# Nanobody variants against a biotin attachment protein

Target, the biotin attachment protein from Micrococcaceae: MAEISFPLPDLGEGLIEATVLEWLVAEGEQIERNHPLVEVETTKSAVELPSPQAGKVVKIYGGPGDIIKVGEPLIVFEVPDDTAGIVGTVPKEEAPKRRVRLTAALDDED

Starting nanobody, numbered sequentially along the chain: EVQLVESGGGLVQPGRSLTLSCAASGFTSDNYWMGWYRQAPGKQRELVAAIEDVLTLIADSVKGRFTISRDNAKNSIYLQMNSLRPEDTALYYCALILGDFGRSIEEEDIYWGQGTQVTVSS

In silico complex, binder last:
Amino acid sequence: MAEISFPLPDLGEGLIEATVLEWLVAEGEQIERNHPLVEVETTKSAVELPSPQAGKVVKIYGGPGDIIKVGEPLIVFEVPDDTAGIVGTVPKEEAPKRRVRLTAALDDED
Amino acid sequence: EVQLVESGGGLVQPGRSLTLSCAASGFTSDNYWMGWYRQAPGKQRELVAAIEDVLTLIADSVKGRFTISRDNAKNSIYLQMNSLRPEDTALYYCALILGDFGRSIEEEDIYWGQGTQVTVSS
Repeated sequence: MAEISFPLPDLGEGLIEATVLEWLVAEGEQIERNHPLVEVETTKSAVELPSPQAGKVVKIYGGPGDIIKVGEPLIVFEVPDDTAGIVGTVPKEEAPKRRVRLTAALDDED
Repeated sequence: EVQLVESGGGLVQPGRSLTLSCAASGFTSDNYWMGWYRQAPGKQRELVAAIEDVLTLIADSVKGRFTISRDNAKNSIYLQMNSLRPEDTALYYCALILGDFGRSIEEEDIYWGQGTQVTVSS
């Protein structure tokens, strides 16, 4: 299992902070991408922030009335971690050229 | 085609610091992770840290000592490794992972760098 940290994202328009109005998820809850996380208030409006991905909520920062700045921790998710065992793709070292000069002296772009 | 160019490895004494860097090119996606994995001799490859735009992940074994960051303009990630210990000795691989982290990852969705050696020894 691995923990993913999500900070208060850039809200646009020069906004640097928001006030938490209401959390829409709880610690221990499994959520999906785009699930509503929290409603926050800026100087311009109330904004509902969606989850950036799936995961289990393990830590929530701030409660109703608290001010959180852009870049400060907002929520931590726990997700499965099996990537280390995947073979995947290793980019090849081979020169793009082709081994095209093909009589005895063929070689060497390398 | 995807390319991953790693650098920054070396031999250092315990307690010192290193910064690894990895630049990625040759792909198009708005949703991808880059990260660092390491493999010590005789051990399985393990995740060290990963980053997507603002989301970060760091392994418990290095939390508080290592920090990952990303330069979006250069499509590059960095691993700052502080307070290095002999057990951090490993081949460090940059990885590019297309899509969300924590889902079932298919082989075509992950790319590995060639690796850069970090050796921590007196």

All structures and effects on binding were inferred from computational predictions, and none was measured.

1. With the starting nanobody as the working design, D100E/E108D sharply lowered predicted affinity. Binder D100, in CDR3, had formed a salt bridge with target R33, while E108 in the same loop had no consistent partner. The mutant could not be placed reliably on the target and was dropped. Both edits preserved charge, so side-chain length may have mattered, but the pair did not reveal at which position.

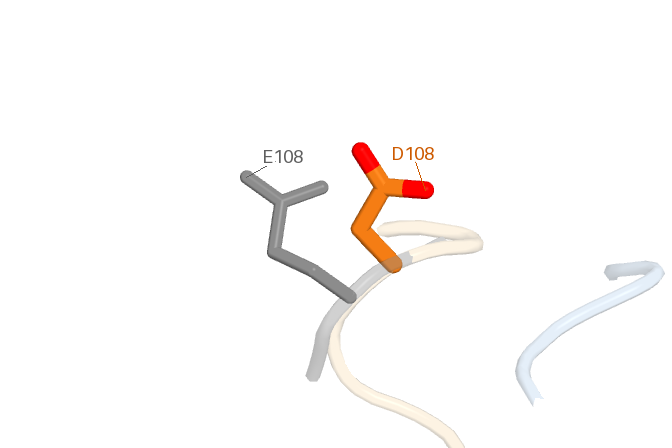
E108D is overlaid on the earlier design's pose, with the old side chain gray and the new one orange; target residues, blue in other close-ups, are too distant to appear. Dashes in these pictures mark polar contacts in a single prediction; only those that persist from model to model count as bonds in the text.

2. The binder was changed by W33F/G102A, and modelled binding was severely impaired. In CDR1, W33 had rested against I4 on a target strand, and G102 in CDR3 had grazed target V79 and P80. No dependable complex emerged for the mutant. A smaller ring might cover I4 less well, and alanine might restrict a loop that needs glycine's flexibility. Neither edit was kept.

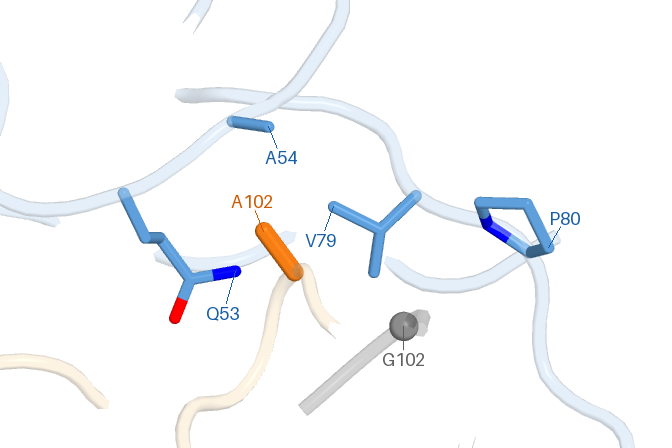
G102A is overlaid on the earlier pose beside target Q53, A54, V79 and P80.

3. The S104G/E108D mutant was expected to bind more strongly than the working design, and replaced it. Local contacts explained little: CDR3 position 104 had no regular partner before or after, and D108 only brushed target R99. The binder shifted, however, so that its I58 and D60 formed backbone hydrogen bonds with target E3 and M1, respectively. Framework Y37 and R45 gave up contacts with the target loop at A84 and I86. Glycine may have eased this rearrangement, though its effect was not isolated. The tolerance of E108D here pointed to D100E as the likelier problem in mutant 1.

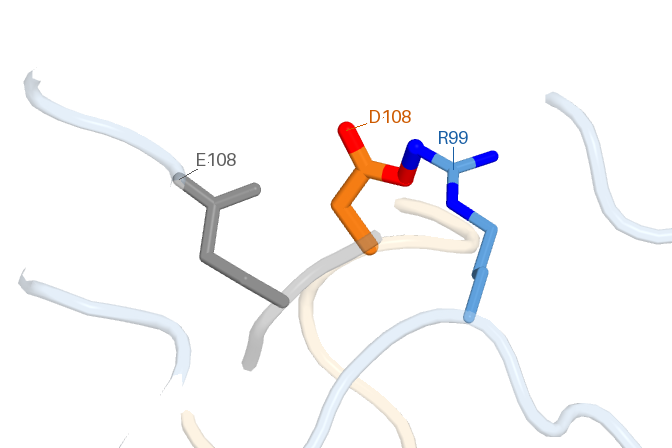
E108D is shown near target R99, with the old binder overlaid on the new pose.

4. Relative to the working design, L55M/E107W raised predicted affinity, and both edits were carried forward. In CDR2, M55 retained leucine's contacts with target I4, F6 and P52 and also reached Q53. In CDR3, E107 had only skimmed the target, whereas W107 lay against its G85, V87, G88, V90 and P91. A broad aromatic ring plausibly suited this glycine-rich, largely nonpolar stretch better than a carboxylate did. Either edit could have supplied the gain, which came even though binder F101 parted from target V79 as the pose adjusted.

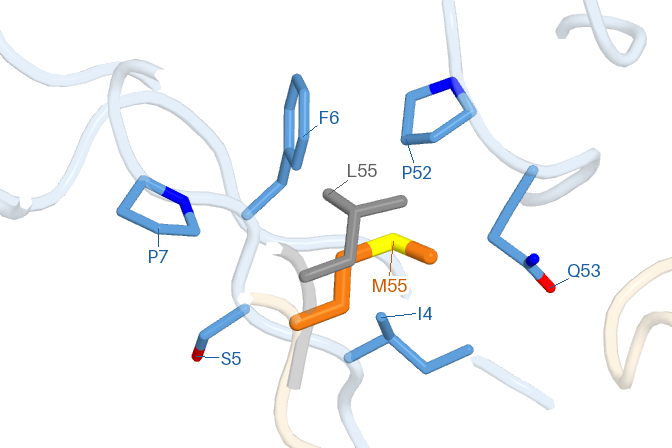
L55M is shown among target I4, F6, P7, P52 and Q53.

5. The edits I58L/W107L were introduced, and computed binding was impaired. In CDR2, L58 preserved the hydrogen bond to target E3, a backbone interaction that does not require isoleucine. Binder L107 touched target G85 and I86 and bonded to the backbone of A84, but lacked tryptophan's reach across V87, G88, V90 and P91. That reduced coverage was a plausible cause, although the altered pose also brought binder D60 near the like-charged target E78. The working design stood.

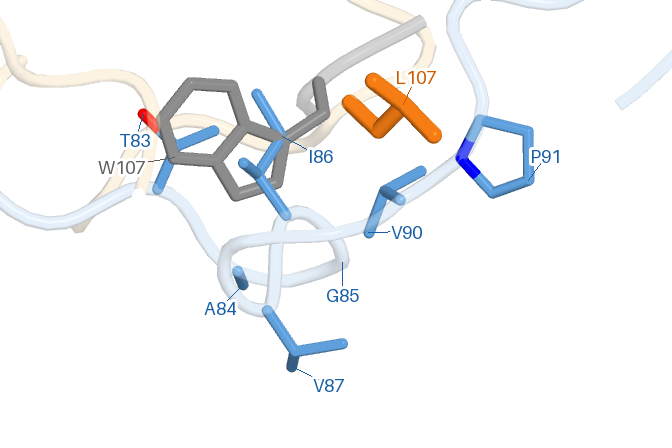
W107L is shown with target A84, G85, I86, V87, V90 and P91.

6. The T28N/D100Y mutant was predicted to bind far more weakly than the working design and was discarded. T28 in CDR1 had made no lasting contact, whereas binder D100 had paired with target R33. The mutant's placement was too uncertain to assign new contacts. Neutral tyrosine cannot form a salt bridge, which made D100Y the more likely cause.

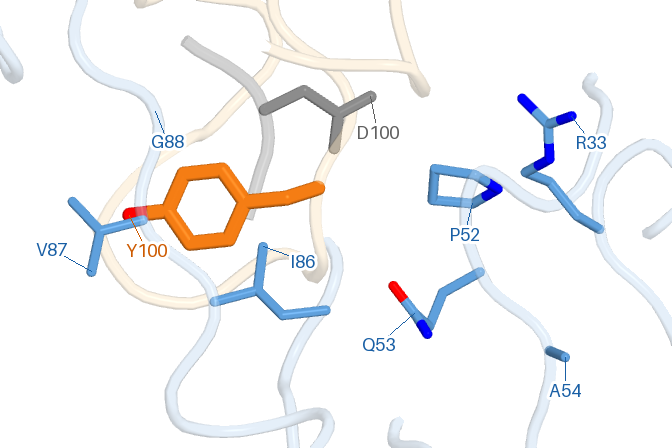
D100Y is shown with target R33, P52, Q53, A54 and I86 to G88.

7. Against the same baseline, T28A/Y111I greatly reduced predicted affinity. Neither position 28 in CDR1 nor position 111 in CDR3 engaged the target consistently, with either the old or the new side chain. The binder moved, but direct contacts did not explain the loss, and the edits were left behind.

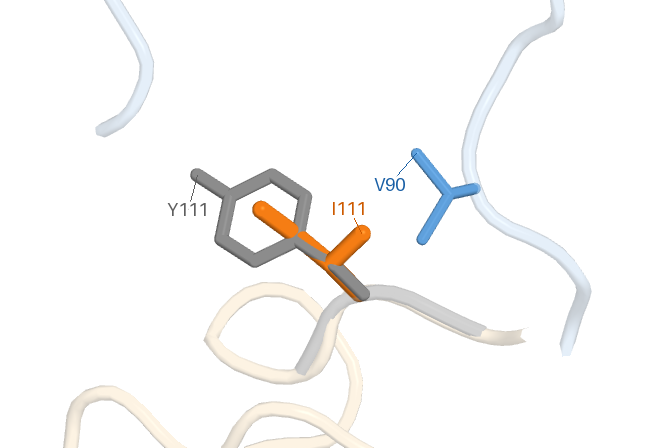
Y111I is shown near target V90, with the old binder overlaid on the new pose.

8. CDR3 was altered by I105L/W107M, and modelled binding weakened. Binder I105 had made backbone hydrogen bonds with target A84 and G85; in the shifted complex, L105 leaned on target D82 instead. Binder M107 contacted only target I86, in place of tryptophan's broad footprint. A hydrogen bond from framework Y37 to target T83 apparently did not compensate. As in mutant 5, a smaller residue at 107 accompanied a decline, and the pair was not retained.

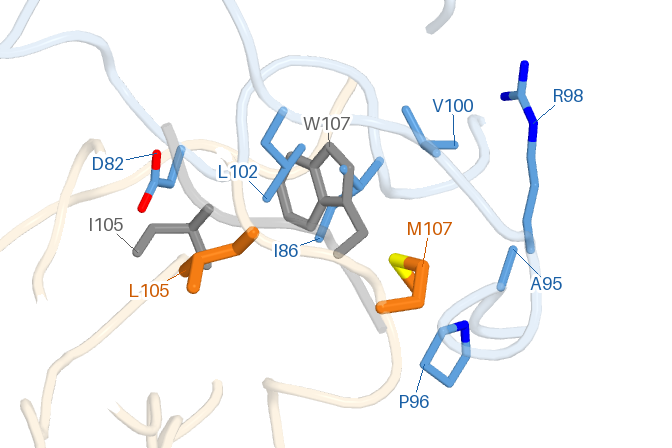
I105L/W107M is shown with target residues including D82 and I86, with the old binder overlaid on the new pose.

9. The D30S/D53G mutant was expected to show weaker binding than the working design and was set aside. Neither position, in CDR1 and CDR2 respectively, had a stable target contact before or after. As the pose changed, binder V2 and L96 met target L102, and binder Y32 met target L106, while framework K63 lost its salt bridge to target E3. The new nonpolar contacts may have been worth less than that charge pair.

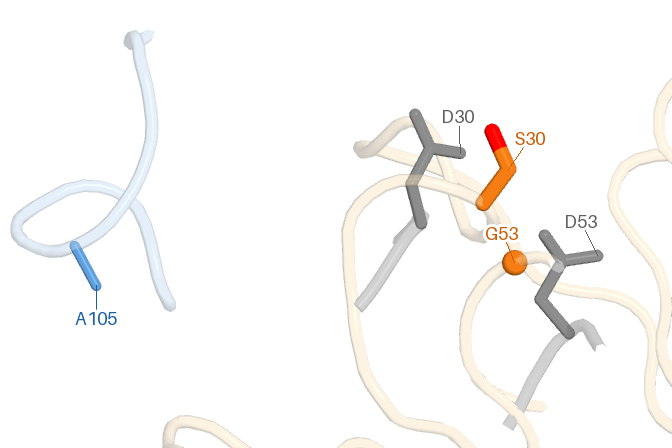
D30S/D53G is shown with target A105.

10. Compared with the working design, F27M/I110T lowered computed affinity steeply and was rejected. Position 27 in CDR1 and position 110 in CDR3 lacked persistent target contacts in both complexes. Nearby in CDR3, however, I105 lost its backbone bond to target A84, and W107 slipped off target G85. One or both of the original hydrophobic side chains may have supported the binding loops indirectly.

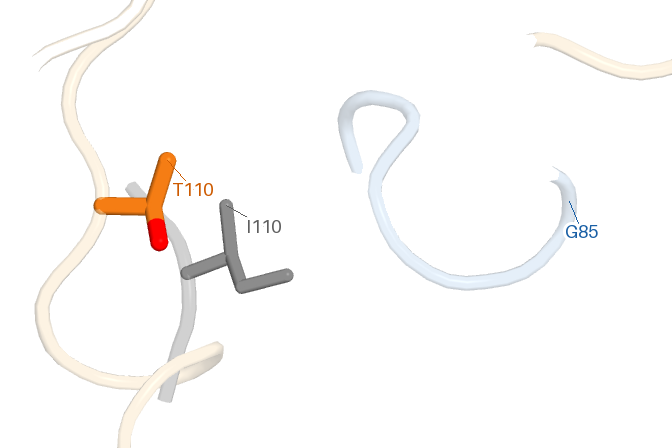
I110T is shown with target G85.

11. The binder received G104S/I110N, and a severe impairment of binding was predicted. Binder G104 had lightly touched target T83 and A84, while I110 had no regular partner. The mutant gave no trustworthy pose and was not kept. Serine at 104 had been compatible with a defined complex in the starting nanobody, and this was another polar replacement of I110 to fare badly. That suggested a structural role for isoleucine, without excluding a cost of losing glycine.

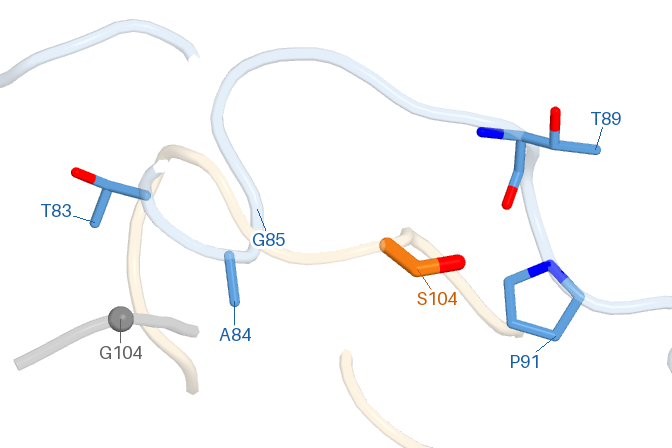
G104S is overlaid on the earlier pose near target T83, A84, G85, T89 and P91.

12. The D100R/G104R mutant was modelled as binding much more weakly than the working design, which remained in place. Binder R100 put a positive charge beside target R33, presumably turning an attraction into a repulsion, while binder R104 merely grazed target G85. In the displaced binder, I105 gained packing against target G85 but lost its backbone bond to A84. Binder W33 and W107 also lost their respective contacts with target I4 and G85, so the disruption extended beyond the edited sites.

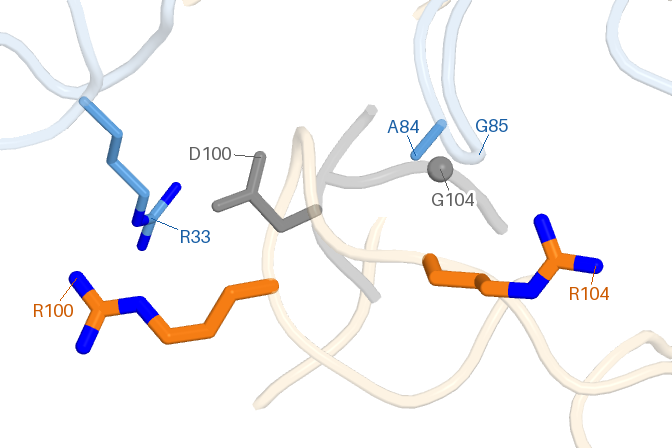
D100R/G104R is shown with target R33, A84 and G85, with the old binder overlaid on the new pose.

13. With the working design as the reference, T28H/G104Y cut predicted affinity sharply. Binder T28 had no steady role at the interface, but G104 lay just within reach of target T83 and A84. A bulky tyrosine might have crowded that loop or changed the bend of CDR3, although no reliable complex was available to support either idea. Both edits were dropped.

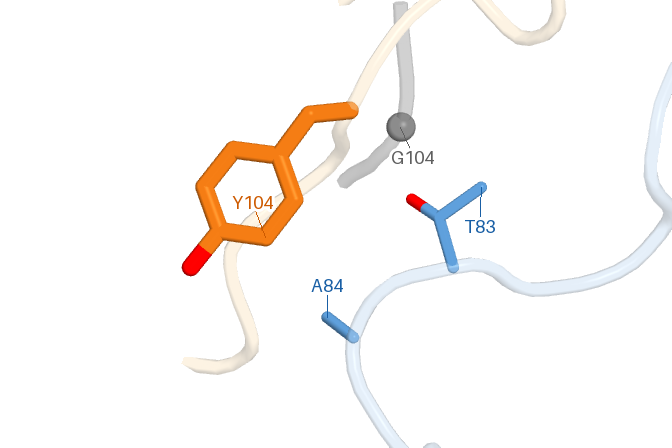
G104Y is shown beside target T83 and A84.

14. The binder was changed by V54I/L98F, and predicted binding was enhanced, making this mutant the working design. In CDR2, V54 had packed against target F6 and P7; isoleucine, larger by one carbon, kept both and extended to P9. Position 98 in CDR3 had no consistent contact as either residue. With the accompanying shift, binder L47 met target D81 and binder F101 regained target V79, although binder D60 approached the negative target E78. Fuller nonpolar packing by I54 was a reasonable explanation, but F98 could have contributed by reshaping CDR3.

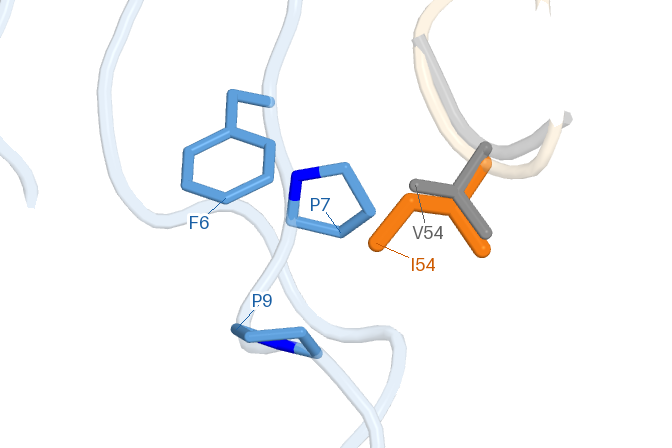
V54I is shown with target F6, P7 and P9.

15. The G102N/D109L mutant was expected to bind far less well than the new working design and was discarded. Within CDR3, G102 had made glancing contact with target Q53, A54 and V79, and D109 had no settled partner. The mutant's position on the target was unresolved. Together with mutant 2, this suggested that position 102 had little tolerance for a side chain, though both comparisons included a second edit.

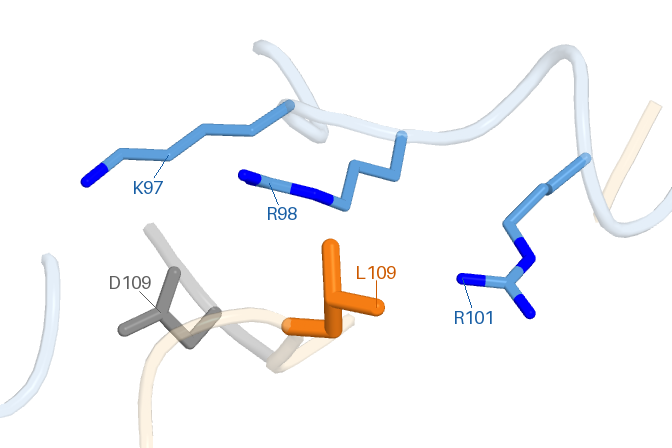
D109L is shown with target K97, R98 and R101.

16. Relative to the working design, D100W/Y111W greatly lowered predicted affinity and was not adopted. Binder D100 had maintained the salt bridge with target R33, and binder Y111 had by now settled against target V100. No credible pose was obtained for the mutant. Replacing a small acid with a large neutral ring was the likelier cause, although enlarging residue 111 may also have hurt.

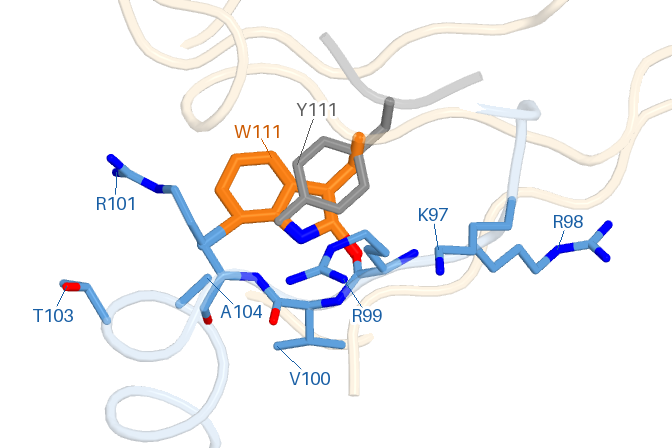
Y111W is shown with target K97 to R101, T103 and A104.

The best design overall was mutant 14, which carried V54I/L55M/L98F/S104G/E107W/E108D. It was predicted to bind far better than the starting nanobody, and its interface was modelled with confidence.

Final sequence: EVQLVESGGGLVQPGRSLTLSCAASGFTSDNYWMGWYRQAPGKQRELVAAIEDIMTLIADSVKGRFTISRDNAKNSIYLQMNSLRPEDTALYYCALIFGDFGRGIEWDDIYWGQGTQVTVSS

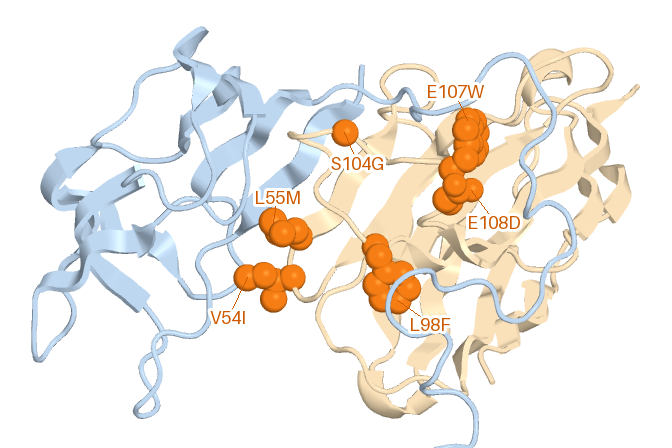
The final complex is shown with the target pale blue, the binder pale orange and the side chains that differ from the start as orange spheres.

The predictions favored a binder that paired its backbone with the target's N-terminal segment and covered the neighbouring nonpolar surface. Binder T56, I58 and D60 made backbone bonds to target S5, E3 and M1, supported by a salt bridge from binder K63 to E3. Hydrophobic binder residues W33, I54, M55, L57 and F101 together covered the patch around target I4, F6 and P7.

In CDR3, the predictions favored a short acid, D100, opposite target R33, and a large aromatic, W107, along the target loop from T83 to V87, with binder I105 bonded to the backbone of target A84. They also favored glycine at binder positions 102 and 104 and isoleucine at 110. The changes to avoid were replacing D100, even with glutamate, shrinking W107, adding side chains at those glycines and making position 110 polar. Because every mutant carried two edits, these preferences remained inferences, best supported where different replacements at one position fared alike.